# Reading a minibinder's interface with an HNH domain-containing protein

The surface that the binder covers on this HNH domain-containing protein is mostly helical, with nearby loops. It offers alanines, leucines and an isoleucine, along with a tyrosine and some charged side chains. The binder is an 86-residue minibinder that meets it with helices 1 and 4. All structures and binding effects described here are computed, and none is measured.

Target: MRVSRTLPGGHISPAKLARGPNGLPLCRWCDLEILAKRRRTFCSDYCVHQWRLRTDPGYLREQVFSRDRGICAACGIDAVAAWNALKRSRGTARAAGLRLYGMKSIASRRSLWDADHIRPVAEGGGQCDLDNLRTLCLLCHREATAALRKRLRQREKRTIAMQR

Starting binder: MSRRGRRGRRLTREERRKLVEILDEFLEELEEAEGPEEKNRVYKKYLERIKREFSESEIVMEEVKEVEKGDLSIGAAQQLLFLAMT

The predicted pose of the binder on its target:
């Protein structure tokens, strides 16, 4: 059974994998017997890709960047260009930029964008398929998080009210 | 959207200093604003202040026009700060 959300990941010896009816190891992603003789833990590059999206945050981030190129899905800012400008800035302009993004220094981050779940875990989502992932700049990400928290508080209030 | 037609043009040192000061005040009021309606009011207040104080700056006024075309209340601060950083 495949898990659409994040997974713990980690290395496993092929010898320790569960086996199917023909004694062959089961693919870590699709749970089918691995028929290809050159494969040890995954059936195919597709299965490796699906697994890495859920176990390797760097890989997930790279895939989102390859699609979106750092353009914020909400406000349209080019977060790569903004990051380069912040790194080149000095003095009061740099201080203002760090304040805007809530950063103590340039070293606090490597970029001004995050990969974000379109439908978050708290609302029944959290799928790591690329179509449930978007690029948000730090400001829009902060706003999305605040909006999510507000929706969850309102849902909690309705649930409590209905328990009468 | 990236800016167009900049071709190396930059704010003067004094324009940059003044814009950063305004943006610092903007960010302070934004942190104190409660809810999206108050935040939008703060964005509009500071955008109008920037228009008044930079009316003779072609570079700033061009950026303000781009900001005003969209519903970019959060993006407005970011775009103007980007200008000040370059």
């Amino acid at each position: 059974m495949r898990v659409s959300r994040t997974l713990p990941g980690g290395h496993i010896s092929p010898a320790k994998l569960a086996r199917g009816p023909n004694g062959l190891p089961l693919c870590r992603w699709c749970d089918l017997e691995i028929l290809a003789k050159r494969r040890r833990t995954f059936c195919s590059d597709y299965c490796v890709h699906q697994w890495r999206l859920r176990t390797d945050p760097g890989y997930l981030r790279e895939q989102v960047f390859s699609r979106d190129r750092g353009i914020c899905a909400a406000c349209g800012i080019d977060a790569v260009a903004a990051w380069n400008a912040l790194k080149r800035s000095r003095g009061t302009a740099r201080a203002a930029g760090l304040r805007l993004y809530g950063m103590k220094s340039i070293a606090s981050r490597r970029s001004l964008w995050d990969a974000d779940h379109i439908r978050p875990v708290a609302e029944g989502g959290g799928q790591c398929d690329l179509d449930n992932l978007r690029t948000l700049c730090l400001l829009c990400h902060r706003e999305a998080t605040a909006a999510l928290r507000k929706r969850l508080r309102q849902r909690e209030k309705r649930t409590i009210a209905m328990q009468r | 959207m990236s800016r167009r037609g900049r071709r190396g043009r930059r704010l003067t040192r004094e324009e940059r200093r003044k814009l950063v000061e305004i943006l610092d005040e903007f960010l302070e009021e934004l942190e104190e604003a409660e809810g999206p309606e108050e935040k939008n009011r703060v964005y509009k207040k500071y955008l109008e202040r920037i228009k008044r104080e930079f009316s003779e700056s072609e570079i700033v006024m061009e950026e303000v026009k781009e900001v005003e075309k969209g519903d970019l209340s959060i993006g407005a601060a970011q775009q103007l700060l980007f200008l000040a950083m370059t």

Every substitution is in the binder. Each variant is built on and compared with the reference, the best design so far, which is initially the starting binder.

## 1. L81Q

The binder with L81Q is a weaker predicted hit than the reference. Leu81, on helix 4, rests against the target's Ala96 and Leu100, whereas the glutamine variant cannot be placed reliably. A polar amide probably suits this nonpolar patch poorly. Leu81 stays.

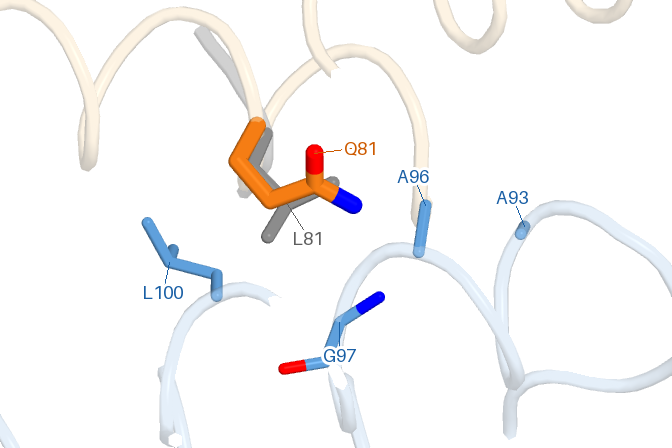
L81Q near the target's Ala96 and Leu100, with the old side chain gray, the new one orange and target residues blue. Dashes in these pictures mark polar contacts in a single prediction; some don't hold up in repeat predictions, and the text doesn't count them.

## 2. G75A

Predicted binding after G75A improves. On helix 4, glycine and alanine both just graze the target's Cys75, and the binder's Ile74 loses contact with the target's Glu143. The contacts do not explain the gain, though alanine may steady the helix. This variant becomes the reference.

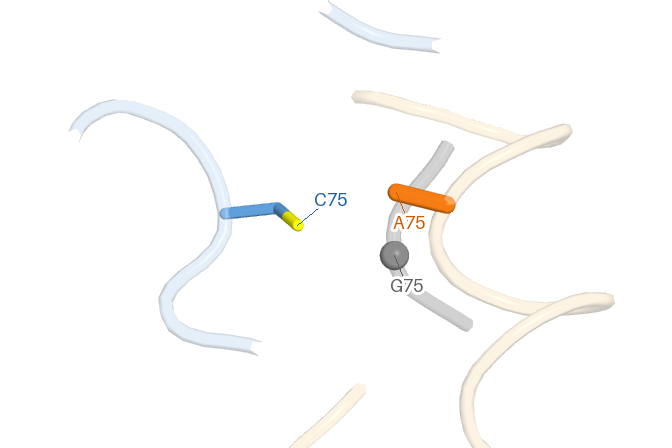
G75A beside the target's Cys75.

## 3. L27Q and F82E

The affinity of the L27Q and F82E variant is estimated to be far lower than the reference's. Leu27, on helix 1, meets the target's Leu100, while Phe82, on helix 4, covers its Ala82, Ala85, Leu86 and Tyr101. With both made polar, no dependable binding arrangement emerges. Lost hydrophobic burial is a likely cause, but neither substitution can be singled out. Both are dropped.

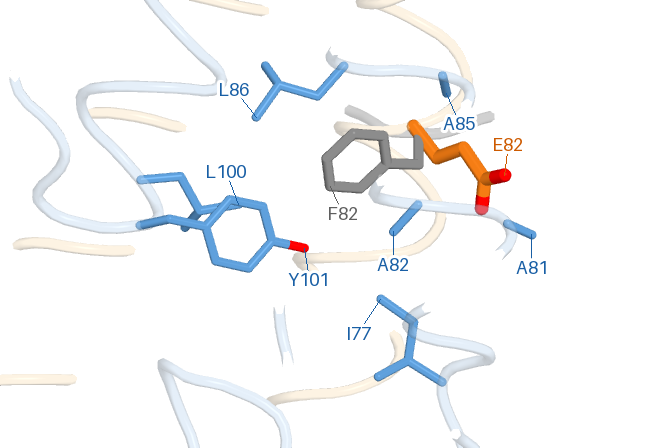
F82E near the target's Ala82, Ala85, Leu86 and Tyr101.

## 4. A75L and Q78E

Think of A75L with Q78E as a predicted downgrade to binding. Leu75 reaches the target's Cys75, Leu139 and Cys140. Glu78, also on helix 4, keeps glutamine's contacts with the target's Ile77, Leu100, Tyr101 and Leu139, including the hydrogen bond to Tyr101. Burying a charge there may cost more than the added contacts return. The reference stands.

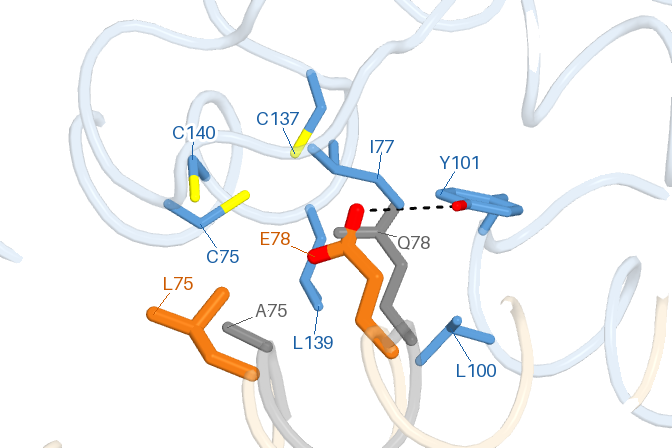
Q78E and A75L among the target's Cys75, Ile77, Tyr101 and Leu139.

## 5. L27N and F82V

For the L27N and F82V variant, the interface is predicted to bind far worse, and its geometry is uncertain. Asparagine puts a short polar group where Leu27 meets the target's Leu100. Valine stays nonpolar but may be too small for the patch around the target's Ala85 that Phe82 covers. Either could matter, and neither is kept.

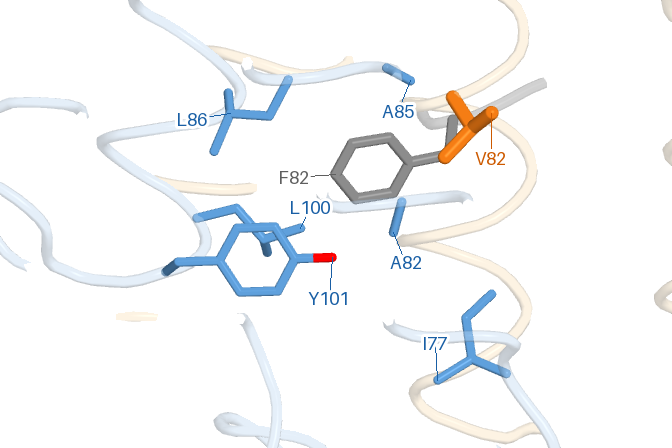
F82V near the target's Ala82, Ala85 and Leu86.

## 6. L27E

A single change is made to the binder, L27E, and the computed outcome is a steep decline. Leucine's contact with the target's Leu100 gives way to a complex that cannot be modelled with confidence. This isolates position 27, which appears to need nonpolar contact even with the target's positive Arg99 nearby. Leu27 stays.

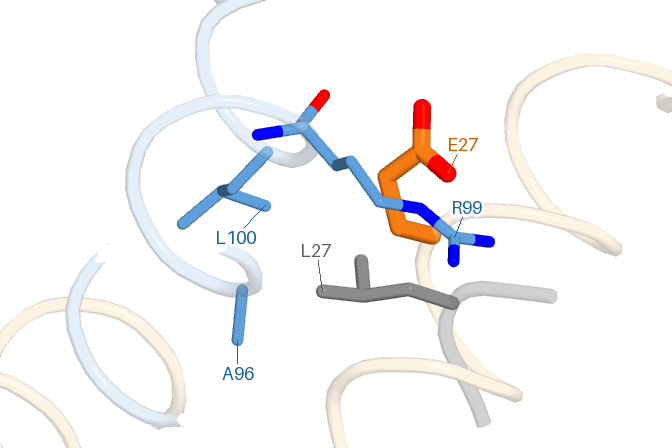
L27E near the target's Ala96, Arg99 and Leu100.

## 7. Q78W

The binder with Q78W is a weaker predicted hit. Tryptophan holds none of glutamine's contacts, and the binder shifts. Its Gln79 now hydrogen-bonds to the target's Tyr101, while its Leu81 and Phe82 leave the target's Ala96 and Ala82, respectively. The ring is probably too bulky for the site, and Gln78 remains.

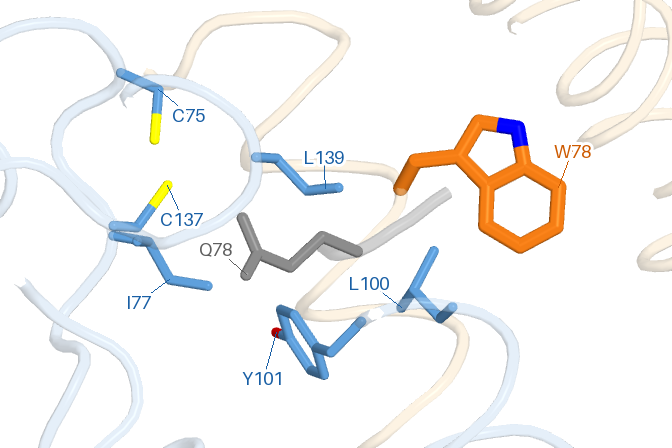
Q78W with the target's Ile77, Leu100, Tyr101 and Leu139.

## 8. D24G

Predicted binding after D24G deteriorates. Asp24, on helix 1, forms a salt bridge with the target's Arg99, while glycine makes no lasting contact. Losing the charge pair could explain this, as could a more flexible helix. Asp24 is retained.

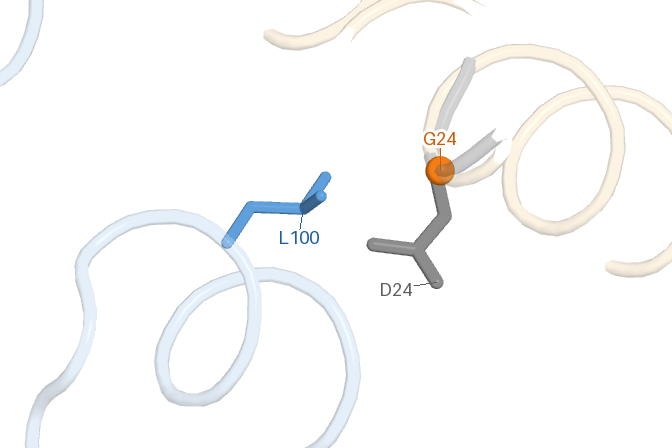
D24G near the target's Leu100, with the old binder laid onto the new pose.

## 9. Q78Y

The Q78Y variant's affinity is estimated to be far lower than the reference's. Glutamine fits among the target's Ile77, Leu100, Tyr101 and Leu139, but tyrosine leaves the binder without a credible placement. As with tryptophan, a large ring seems to crowd the site. The reference is unchanged.

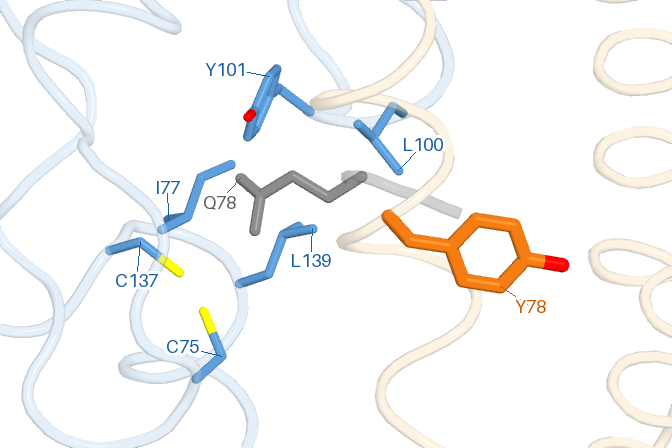
Q78Y near the target's Ile77, Tyr101 and Leu139, with the variant laid onto the earlier design's pose.

## 10. A77S and Q78E

Think of A77S with Q78E as a downgrade to modelled binding. Position 77, on helix 4, only brushes the target's Leu100 before and after. Glu78 keeps the hydrogen bond to the target's Tyr101 and also reaches its Cys137. Both glutamate variants decline, which casts suspicion on the charge, although it is never tested alone. Neither substitution is kept.

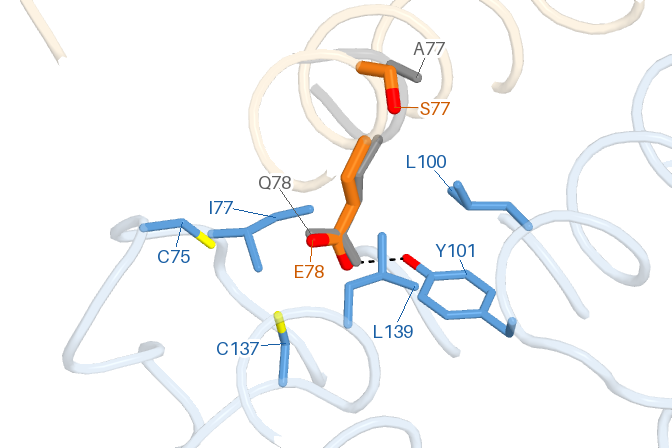
Q78E and A77S near the target's Leu100, Tyr101 and Cys137.

## 11. I74L

For the I74L variant, the interface is predicted to bind better. On helix 4, isoleucine touches the target's Leu100 and Leu139, while leucine keeps only Leu100. The contacts offer no explanation, but leucine generally favors helices more than the beta-branched isoleucine does. This variant becomes the reference.

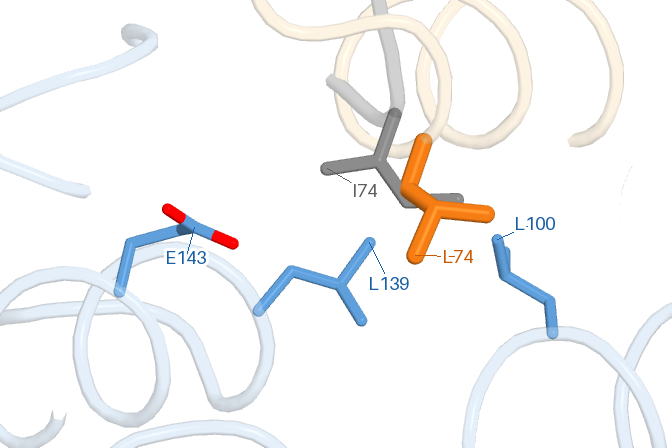
I74L with the target's Leu100, Leu139 and Glu143.

## 12. E28W and Q78G

The binder receives E28W and Q78G, and the computed outcome is an improvement. On helix 1, Glu28 scarcely reaches the target's Arg99, whereas Trp28 lies against it, a pairing that can support a cation–π interaction. Gly78 gives up the hydrogen bond to the target's Tyr101 and only skims its surroundings. The new ring, reduced crowding or both may be responsible. Both substitutions are carried forward.

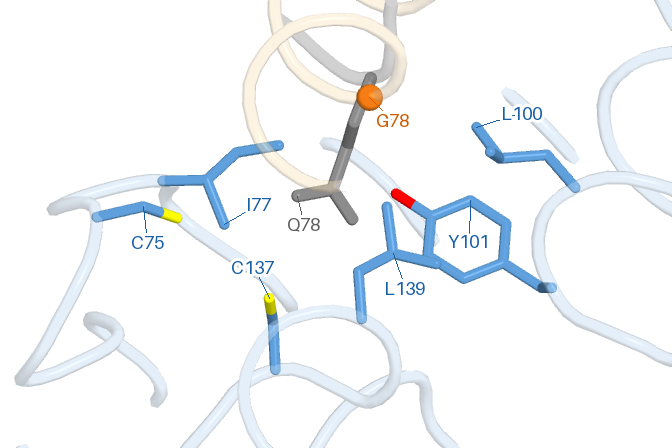
Q78G near the target's Ile77, Leu100, Tyr101 and Leu139.

## 13. G78I

The binder with G78I is predicted to be a comparable hit to the reference. Glycine's faint contacts disappear, isoleucine finds no persistent partner, and the binder sits differently. The similar result therefore does not show that isoleucine fits the original site. Gly78 stays.

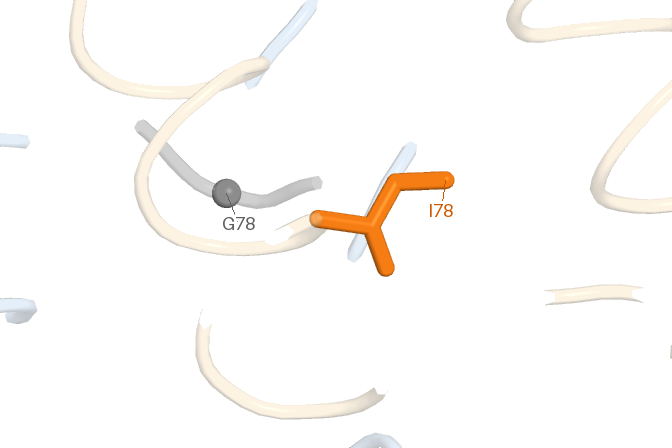
G78I with the old binder laid onto the new pose and no target residue close enough to draw.

## 14. L27Y and L81F

Predicted binding after L27Y and L81F deteriorates. Phe81 presses more closely than leucine against the target's Ala96, Gly97 and Leu100. However, Tyr27 keeps the target's Arg99 while losing Ala96 and Leu100, and the binder's Val20 leaves the target's Thr92. The rings may compete for the same patch, though their effects cannot be separated. Both leucines remain.

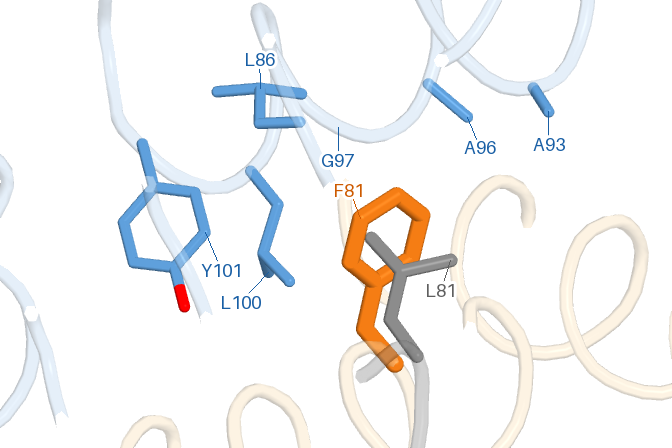
L81F against the target's Ala96, Gly97 and Leu100.

## 15. Q79N and M85L

The affinity of the Q79N and M85L variant is estimated to be higher than the reference's. On helix 4, Asn79 still touches the target's Ile77 but loses glutamine's hydrogen bond to the backbone of its Cys75. The binder's Arg3 now bonds to that backbone instead. Leu85 keeps the target's Ala85 and trades its Leu86 for Ser89. A better local fit is plausible, but credit cannot be divided. This variant becomes the reference.

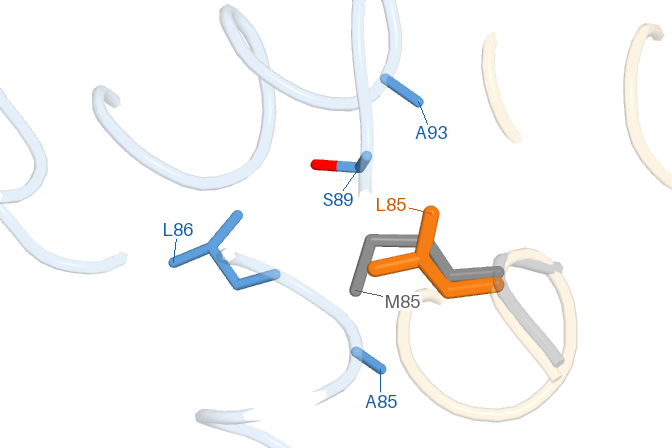
M85L near the target's Ala85, Leu86 and Ser89.

## 16. W28E and D71P

Think of W28E with D71P as a large predicted downgrade. Glu28 hardly meets the target's Arg99, where tryptophan made firm contact, and a regained salt bridge from the binder's Asp24 to Arg99 does not compensate. Position 71, in a loop, has no stable target contact either way, but proline could distort the backbone. The result is consistent with a useful Trp28 without proving it. Both substitutions are dropped.

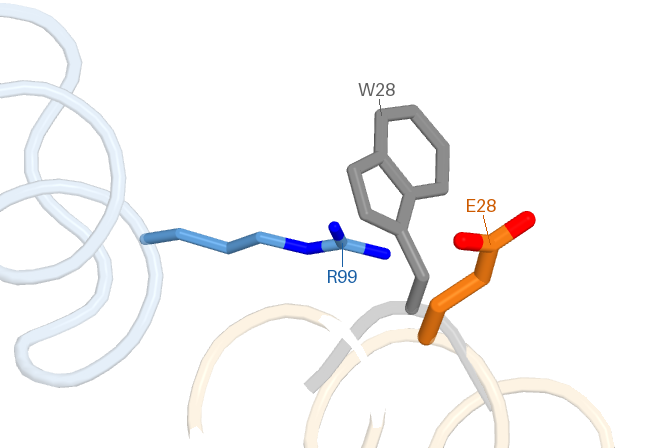
W28E beside the target's Arg99.

## What the target wants from a binder

The best design is variant 15, carrying E28W, I74L, G75A, Q78G, Q79N and M85L. Its interface is modelled confidently, and it is predicted to bind far better than the starting binder.

Final binder: MSRRGRRGRRLTREERRKLVEILDEFLWELEEAEGPEEKNRVYKKYLERIKREFSESEIVMEEVKEVEKGDLSLAAAGNLLFLALT

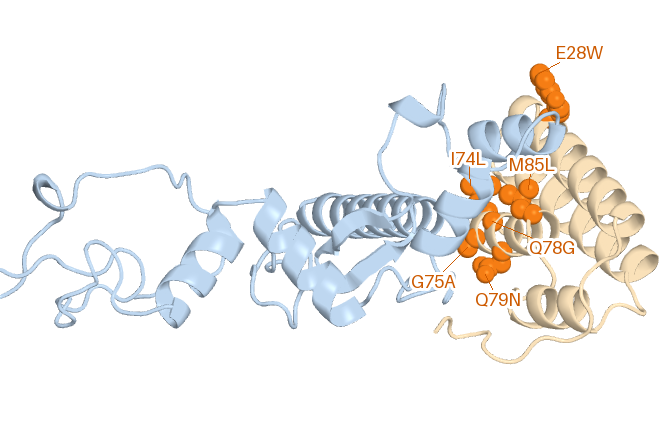
The final complex, with the target pale blue, the binder pale orange and side chains that differ from the start as orange spheres.

On helix 1, the predictions favor leucine at position 27, against the target's Ala96, Arg99 and Leu100. They also favor aspartate over glycine at 24, where it ends up beside the target's Thr92. The target's Arg99 is met by a salt bridge from Glu31, which is never varied, and by Trp28, whose benefit is not isolated.

On helix 4, the predictions favor leucine at 74, near the target's Leu139 and Arg142, alanine at 75, and leucine over glutamine at 81. Phe82 covers the target's Ile77, Ala81, Ala82 and Ala85, while Gly78, Asn79 and Leu85 complete the favored face. The evidence for these last residues comes mainly from paired substitutions.

The predictions argue against polar side chains at 27 and 81, large aromatic rings at 78 and, less certainly, glutamate at 78 or a small or charged residue at 82. Overall, they favor nonpolar side chains sized to the available space over simply adding contacts.